# Reshaping a minibinder's interface with PhnH

The target was PhnH, a subunit of alpha-D-ribose 1-methylphosphonate 5-triphosphate synthase from Betaproteobacteria.

Target sequence: MNANMLSTLGAGFTHAALGSQAVFRSALRALAHPGQVVELSHDAQVPSHGHGASAALLLALLDPDCRLWLSPSLAGSDAAAWLRFHTGCVLVDEPAQAQFAWIGEGDACPPLGAFAQGSDAYPDQSATCVIDVMDVSAPAEGSTPRWTLRGPGIKDRNAIAVEGLAPAFSTQWSANHALFPRGVDVFLAAPQRIVGLPRTTRIEQEA

Starting binder: MKKKYKVYFDKEKNVLVFEREDGSKAEIYLNSKKGKFTFFSDFEPSEDELDIIEFFILNPYKLENEERVFEIEE

The predicted pose of the binder on its target:
Amino acid sequence: MNANMLSTLGAGFTHAALGSQAVFRSALRALAHPGQVVELSHDAQVPSHGHGASAALLLALLDPDCRLWLSPSLAGSDAAAWLRFHTGCVLVDEPAQAQFAWIGEGDACPPLGAFAQGSDAYPDQSATCVIDVMDVSAPAEGSTPRWTLRGPGIKDRNAIAVEGLAPAFSTQWSANHALFPRGVDVFLAAPQRIVGLPRTTRIEQEA
Amino acid sequence: MKKKYKVYFDKEKNVLVFEREDGSKAEIYLNSKKGKFTFFSDFEPSEDELDIIEFFILNPYKLENEERVFEIEE
Repeated sequence: MNANMLSTLGAGFTHAALGSQAVFRSALRALAHPGQVVELSHDAQVPSHGHGASAALLLALLDPDCRLWLSPSLAGSDAAAWLRFHTGCVLVDEPAQAQFAWIGEGDACPPLGAFAQGSDAYPDQSATCVIDVMDVSAPAEGSTPRWTLRGPGIKDRNAIAVEGLAPAFSTQWSANHALFPRGVDVFLAAPQRIVGLPRTTRIEQEA
Repeated sequence: MKKKYKVYFDKEKNVLVFEREDGSKAEIYLNSKKGKFTFFSDFEPSEDELDIIEFFILNPYKLENEERVFEIEE
């Protein structure tokens, strides 16, 4: 990374308060309706690395008190400088120290148990992890992998198709779900849309 | 039709409780930091319900140890 990279950082939201509030509402909707695909509309000039939906989400959620862990491809990219500049967040080297994590597409995700898990009294002290995936969508015939979701916030069942997520994720998610009220919450992000997975959601992966 | 909701806050645990008339609940755990929250819900909130929930996530001090009752036209 050379010195001129900082001079090319994109702007944040055109209207900081309104843009941030709109994205916050999308994040809230995604966690309140687990598995519902939420289109994430924003006007930020997001970094060239990482999904734009993820960058916009973190732009809205981070402040100077927040500790952020970035997976290797993002840590070495314009995404790190962009988020520090616009949010004032503190980058940390250890997953266990982070309140938020951003895992780039194709990067290895640490085991979910390596992040802060919160406590029985303060489950909100856990990490919120944003994981870039190739796609999240309403399921179509032949989609793989296809997940059936159940639990709080879901009337009966919901279904999504997720592409570009490591096969081991569903096993780690089952362990994470079993730690309730501890555990992490996850956003799965495609380039322009997100799905929320609060720790209370059960996932059944279809073969 | 008007619907009534109860909203109250447990400051010791930073738990915002949004409760429907049928007793189903959304529990939002807050720390003191902006933007960080954990959300557990027994139901699928409507957009009007999310308006109320969002307001108190962003302004938790507005409860001031009071139970708040809201009526919303649908």

All structures and outcomes described here were predicted by a model, and none was measured in an experiment.

## The strands, the helix and neighbouring loops

The first variant combined Y29R in the binder's third strand, F39M in its fourth strand and E54D in its helix, and it ranked far lower than the start. R29 kept the tyrosine's contact with target P123 but not D124, while M39 kept target A32 but not L28. The shorter D54 lost the salt bridge to target R25 and only grazed F24 and L28. Several patches thinned at once, so no single replacement could be blamed, and the start remained the working design.

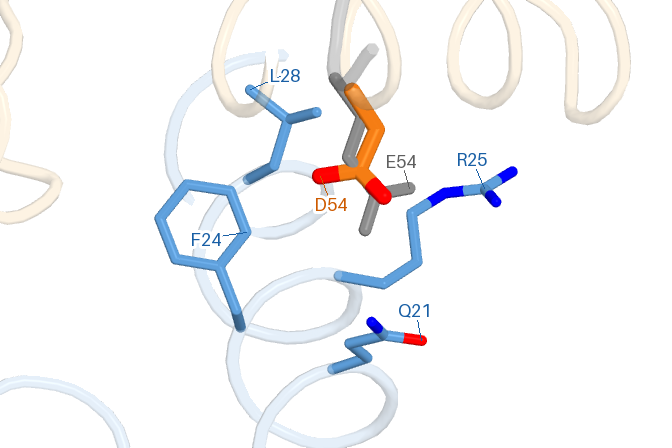
E54D beside target Q21, F24, R25 and L28, with the old side chain gray, the new one orange and the target's residues blue. These views use one predicted model apiece and draw its polar contacts as dashes; some don't hold up in repeat predictions, and the text doesn't count them.

Y29N, together with the loop replacements K34Y and F43Q, was predicted to be very damaging. N29 only brushed target P123 and D124, where the tyrosine had rested, and Q43 lost a faint contact with target G153. Y34 settled against target D63, but binder T38 and F40 lost packing against target D124 and R199, respectively. Both variants lacking Y29 had fared badly, which suggested, without isolating it, that the ring mattered.

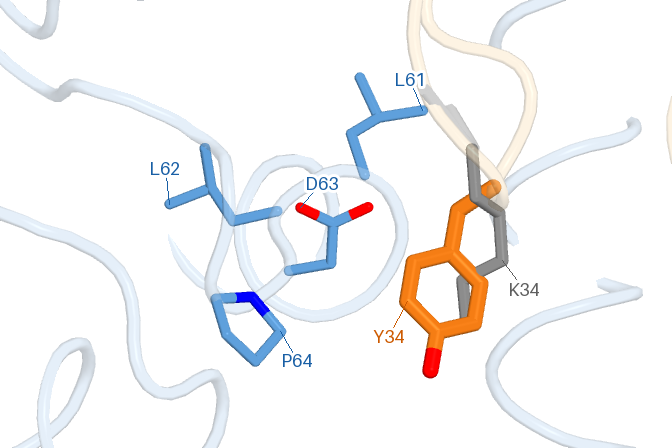
K34Y beside target L61, L62, D63 and P64.

E12W, in a binder loop, left the ranking essentially unchanged. Neither side chain made lasting contact with the target, so the large ring presumably had nothing to bury itself against. A new hydrogen bond from the backbone of binder K34 to target D63 brought no evident benefit, and the replacement was not kept.

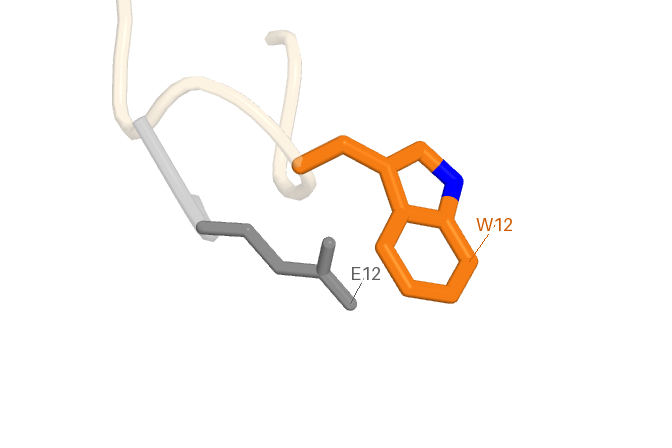
E12W, with no target residue near enough to draw.

With K36E and F37L in the loop before the fourth strand, and S41D in the strand itself, predicted affinity was far lower. K36 had lain against target F100 and hydrogen-bonded to T128 and the backbone of D124 and S126. Glutamate cannot donate such bonds, and in the shifted pose E36 paired with target R199 but sat near the like charge of D185. L37 kept target L28 but exchanged F24 and L31 for A32, while D41 lost the backbone bond to target G153. Any of these could have contributed, and none was carried forward.

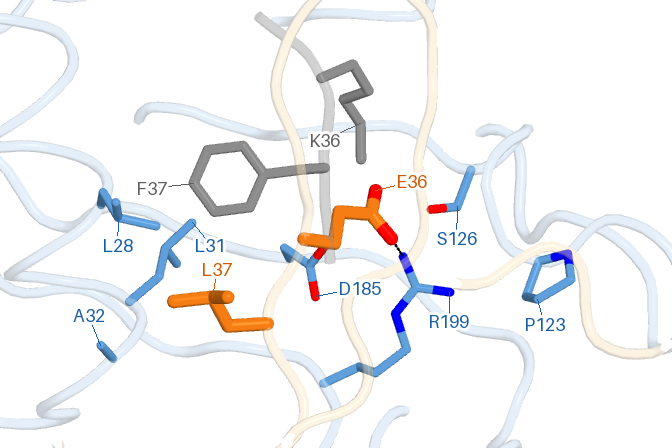
K36E and F37L, with the old binder laid onto the new pose, near target L28, L31, A32, D185 and R199.

The loop replacement K13L was predicted to be tolerated, without advantage. Lysine and leucine alike only skimmed target A121, probably too lightly for charge or hydrophobicity to matter. The working design kept its lysine.

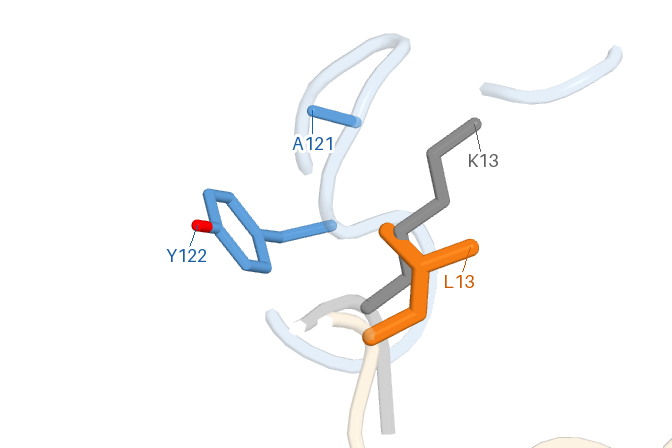
K13L near target A121 and Y122.

## The fourth strand and its flanking loops

E44I, in the loop between the fourth strand and the helix, ranked higher. The glutamate had leaned on target H33, whereas the isoleucine lay along target G153, I154 and K155, and binder T38 gained a contact with target P123. A branched hydrocarbon plausibly suited the backbone and aliphatic surface of that target loop better than a carboxylate, which is costly to remove from water. This variant became the working design.

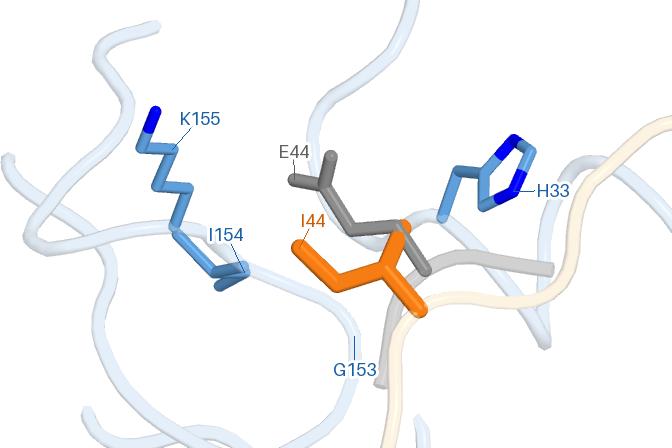
E44I among target H33, G153, I154 and K155.

On that background, the loop replacement N31H was expected to hurt. N31 had touched target Y122 and bonded through its backbone to D124, whereas the histidine merely rested against D124. Binder S32 and T38 also lost hydrogen bonds to that aspartate, suggesting that the bulkier ring had disturbed its neighbours. The asparagine stayed.

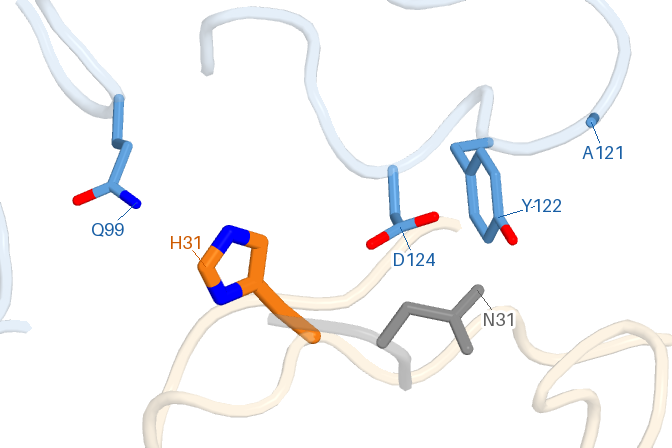
N31H beside target Q99, A121, Y122 and D124.

Two residues along the same loop, K33S raised the predicted affinity. The lysine had scarcely met target D63, but the serine hydrogen-bonded to it, perhaps because a short hydroxyl side chain is easier to fix in place than a long, flexible one. Binder T38 gained a bond to the backbone of target P123, although binder N31 and S32 gave up their backbone bonds to target D124. K33S joined E44I in the working design.

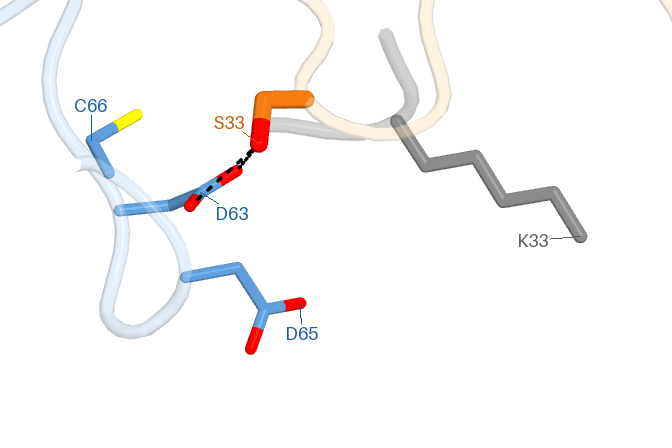
K33S beside target D63, D65 and C66.

T38F, in the fourth strand, ranked far lower. The threonine had fitted against target P123 and D124, hydrogen-bonding to their backbone and to R199. Phenylalanine touched P123 and R199 but made none of those bonds, and binder F40 lost its own contacts with both. The bond from binder S33 to target D63 also disappeared. The ring had probably crowded a tight site, and it was discarded.

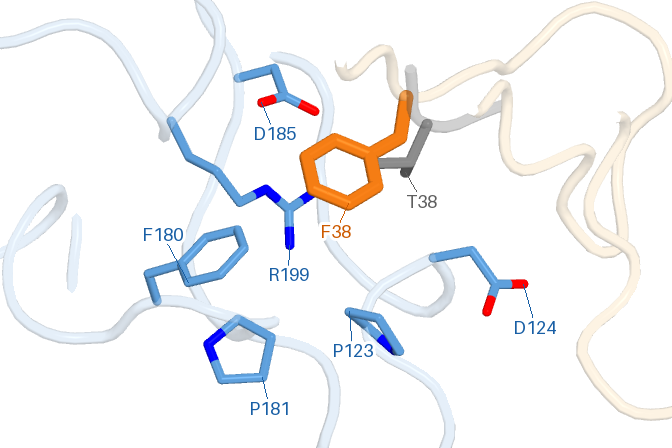
T38F among target P123, D124, F180, P181, D185 and R199.

The next variant combined N31H with F40L in the fourth strand and I44W in the following loop, and its predicted affinity was lower. H31 bonded to target Q99 instead of D124. L40 retained target F180 and R199 but lost P123, P181 and T200. W44 spread across target H33, P34, Q36, G153 and I154, hydrogen-bonding to H33 and, backbone to backbone, to G153. Because N31H had already been unfavourable alone, the tryptophan's own effect remained unknown. The working design stood.

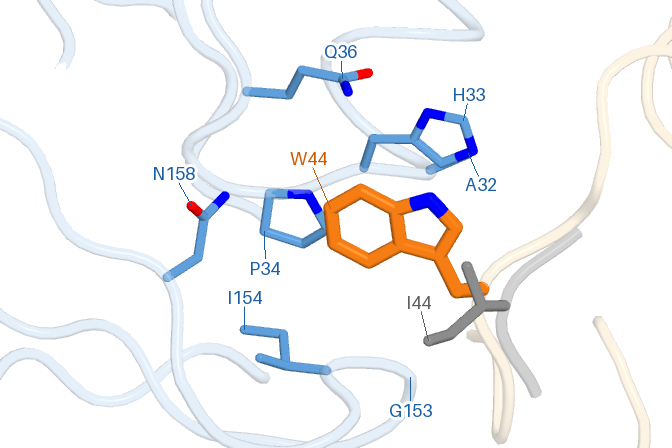
I44W near target H33, P34, Q36, G153 and I154.

## The helix face, the sheet and the outer loops

K6L in the first strand, T38V in the fourth and L58F in the helix together ranked level with the working design and were not adopted. Position 6 stayed clear of the target. V38 lacked the threonine's hydrogen bonds but nestled against target D124 and R199, while F58 reached target Q21 as well as F24. Elsewhere, contacts were both gained and lost. Since valine closely matches threonine in shape, the contrast with T38F suggested that size mattered more here than the hydroxyl.

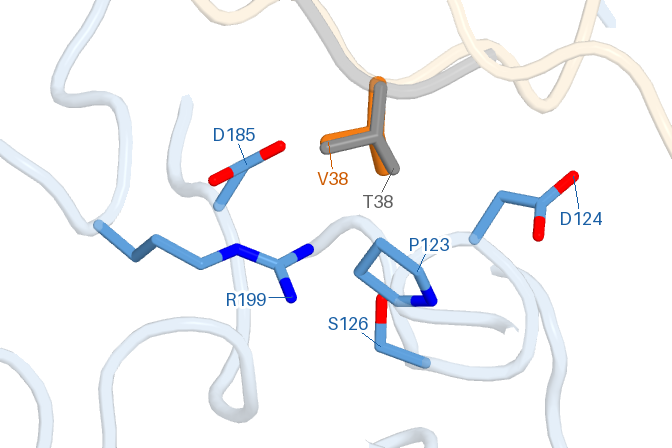
T38V among target P123, D124, S126, D185 and R199.

K13R made no appreciable difference to predicted affinity and was left out. The arginine lacked even the lysine's glancing contact with target A121. Taken with K13L, this pointed to a loop position that contributed little to the interface.

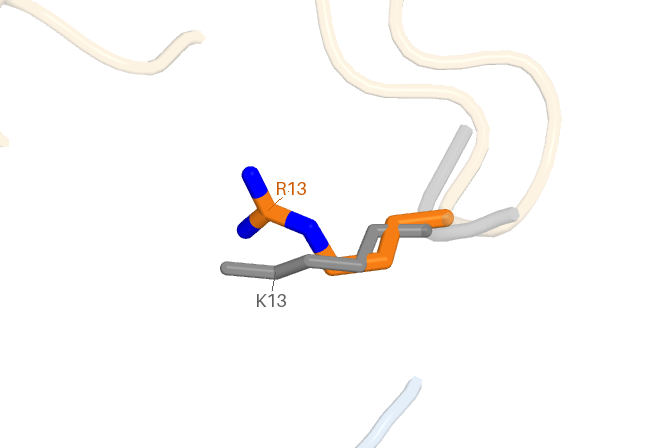
K13R, with no target residue within drawing distance.

F37Y in the loop, with E47I and L58S in the helix, was predicted to be severely damaging and was dropped. The model could not place this binder reliably, so only the old contacts could be interpreted. F37 had sat among target F24, L28 and L31, E47 had formed salt bridges with target R25 and R29, and L58 had covered target F24. Bringing hydroxyls to a hydrophobic patch and removing the arginines' acidic partner were both plausible causes, but they could not be separated.

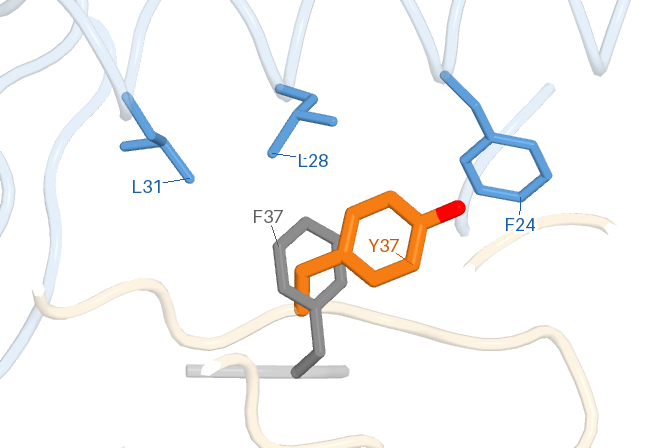
F37Y with target F24, L28 and L31.

The loop replacements N31G and K34P, combined with T38V, were predicted to be neutral. G31 lost the hydrogen bond to target D124, and P34 grazed target F24 and D63 just as the lysine had. V38 sat against target P123, D124 and R199, and binder S32 gained a bond to target Q99. The hydrogen bonds at positions 31 and 38 thus seemed dispensable or compensated, consistent with bulk having been the trouble with H31 and F38. The working design was unchanged.

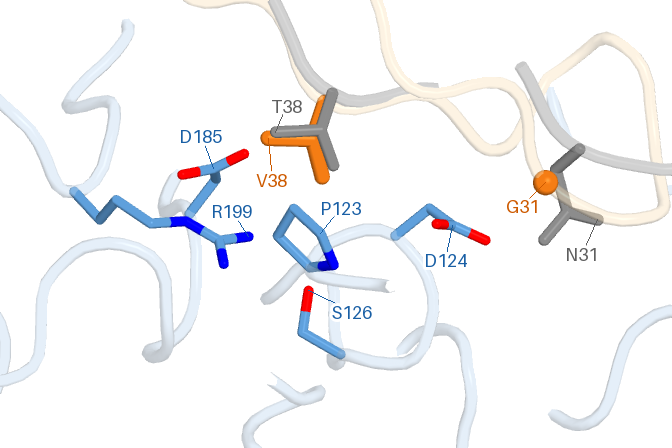
T38V and N31G with target P123, D124, S126, D185 and R199.

A variant carrying F9L in the first strand, K13R in the loop and F39L in the fourth strand ranked higher. Neither L9 nor R13 engaged the target, and L39 touched target A32 as the phenylalanine had. Binder E47 gained packing against target R29, while T38 lost its bond to the backbone of target P123. These contacts did not explain the gain. K13R alone had been neutral, which hinted at the leucines, but neither was tried separately. All three entered the working design.

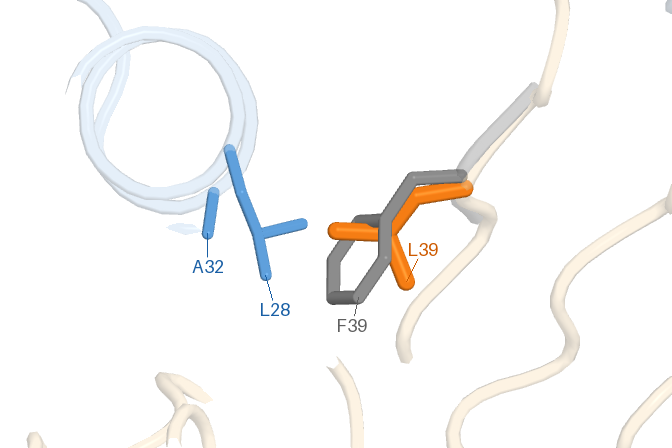
F39L beside target L28 and A32.

E27R, in the third strand, was expected neither to help nor to hurt. Neither side chain held a contact with the target, which probably explained why reversing the charge mattered so little. Binder T38 regained its bond to the backbone of target P123 without evident benefit, and E27 was retained.

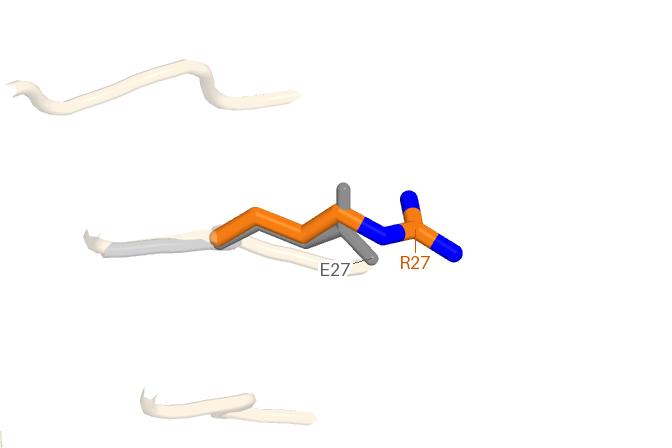
E27R, with no target residue close enough to show.

## The interface as a whole

The best design carried F9L, K13R, K33S, F39L and E44I. It ranked far higher than the start, and its interface was predicted with confidence.

Final binder: MKKKYKVYLDKERNVLVFEREDGSKAEIYLNSSKGKFTLFSDFIPSEDELDIIEFFILNPYKLENEERVFEIEE

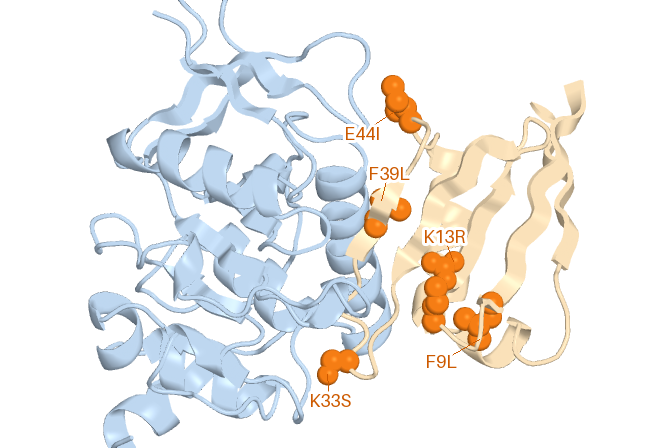
The whole final complex, with the target pale blue, the binder pale orange and the side chains that differ from the start as orange spheres.

The predictions favoured a binder that covered target F24, L28, L31 and A32 with hydrophobic side chains, here F37, L39, P45, L50, I57 and L58. Alongside them, the acidic binder residues E47, D51 and E54 paired with target R25, and E47 also with R29. Around target P123, the preferred designs kept aromatic rings at binder positions 29 and 40, with K36 donating hydrogen bonds to target S126 and T128. The case for these residues rested on contacts and combined replacements.

Single replacements gave firmer support for isoleucine at binder position 44, against target G153 to K155, and for serine at 33, facing target D63. Position 38 appeared to need a compact branched residue, threonine or valine. The predictions argued against bulky rings at 31 and 38 and, less directly, against an acid at 36, a shortened acid at 54 or polar groups on the hydrophobic patch. The changes tried at peripheral positions 12, 13 and 27 offered nothing on their own.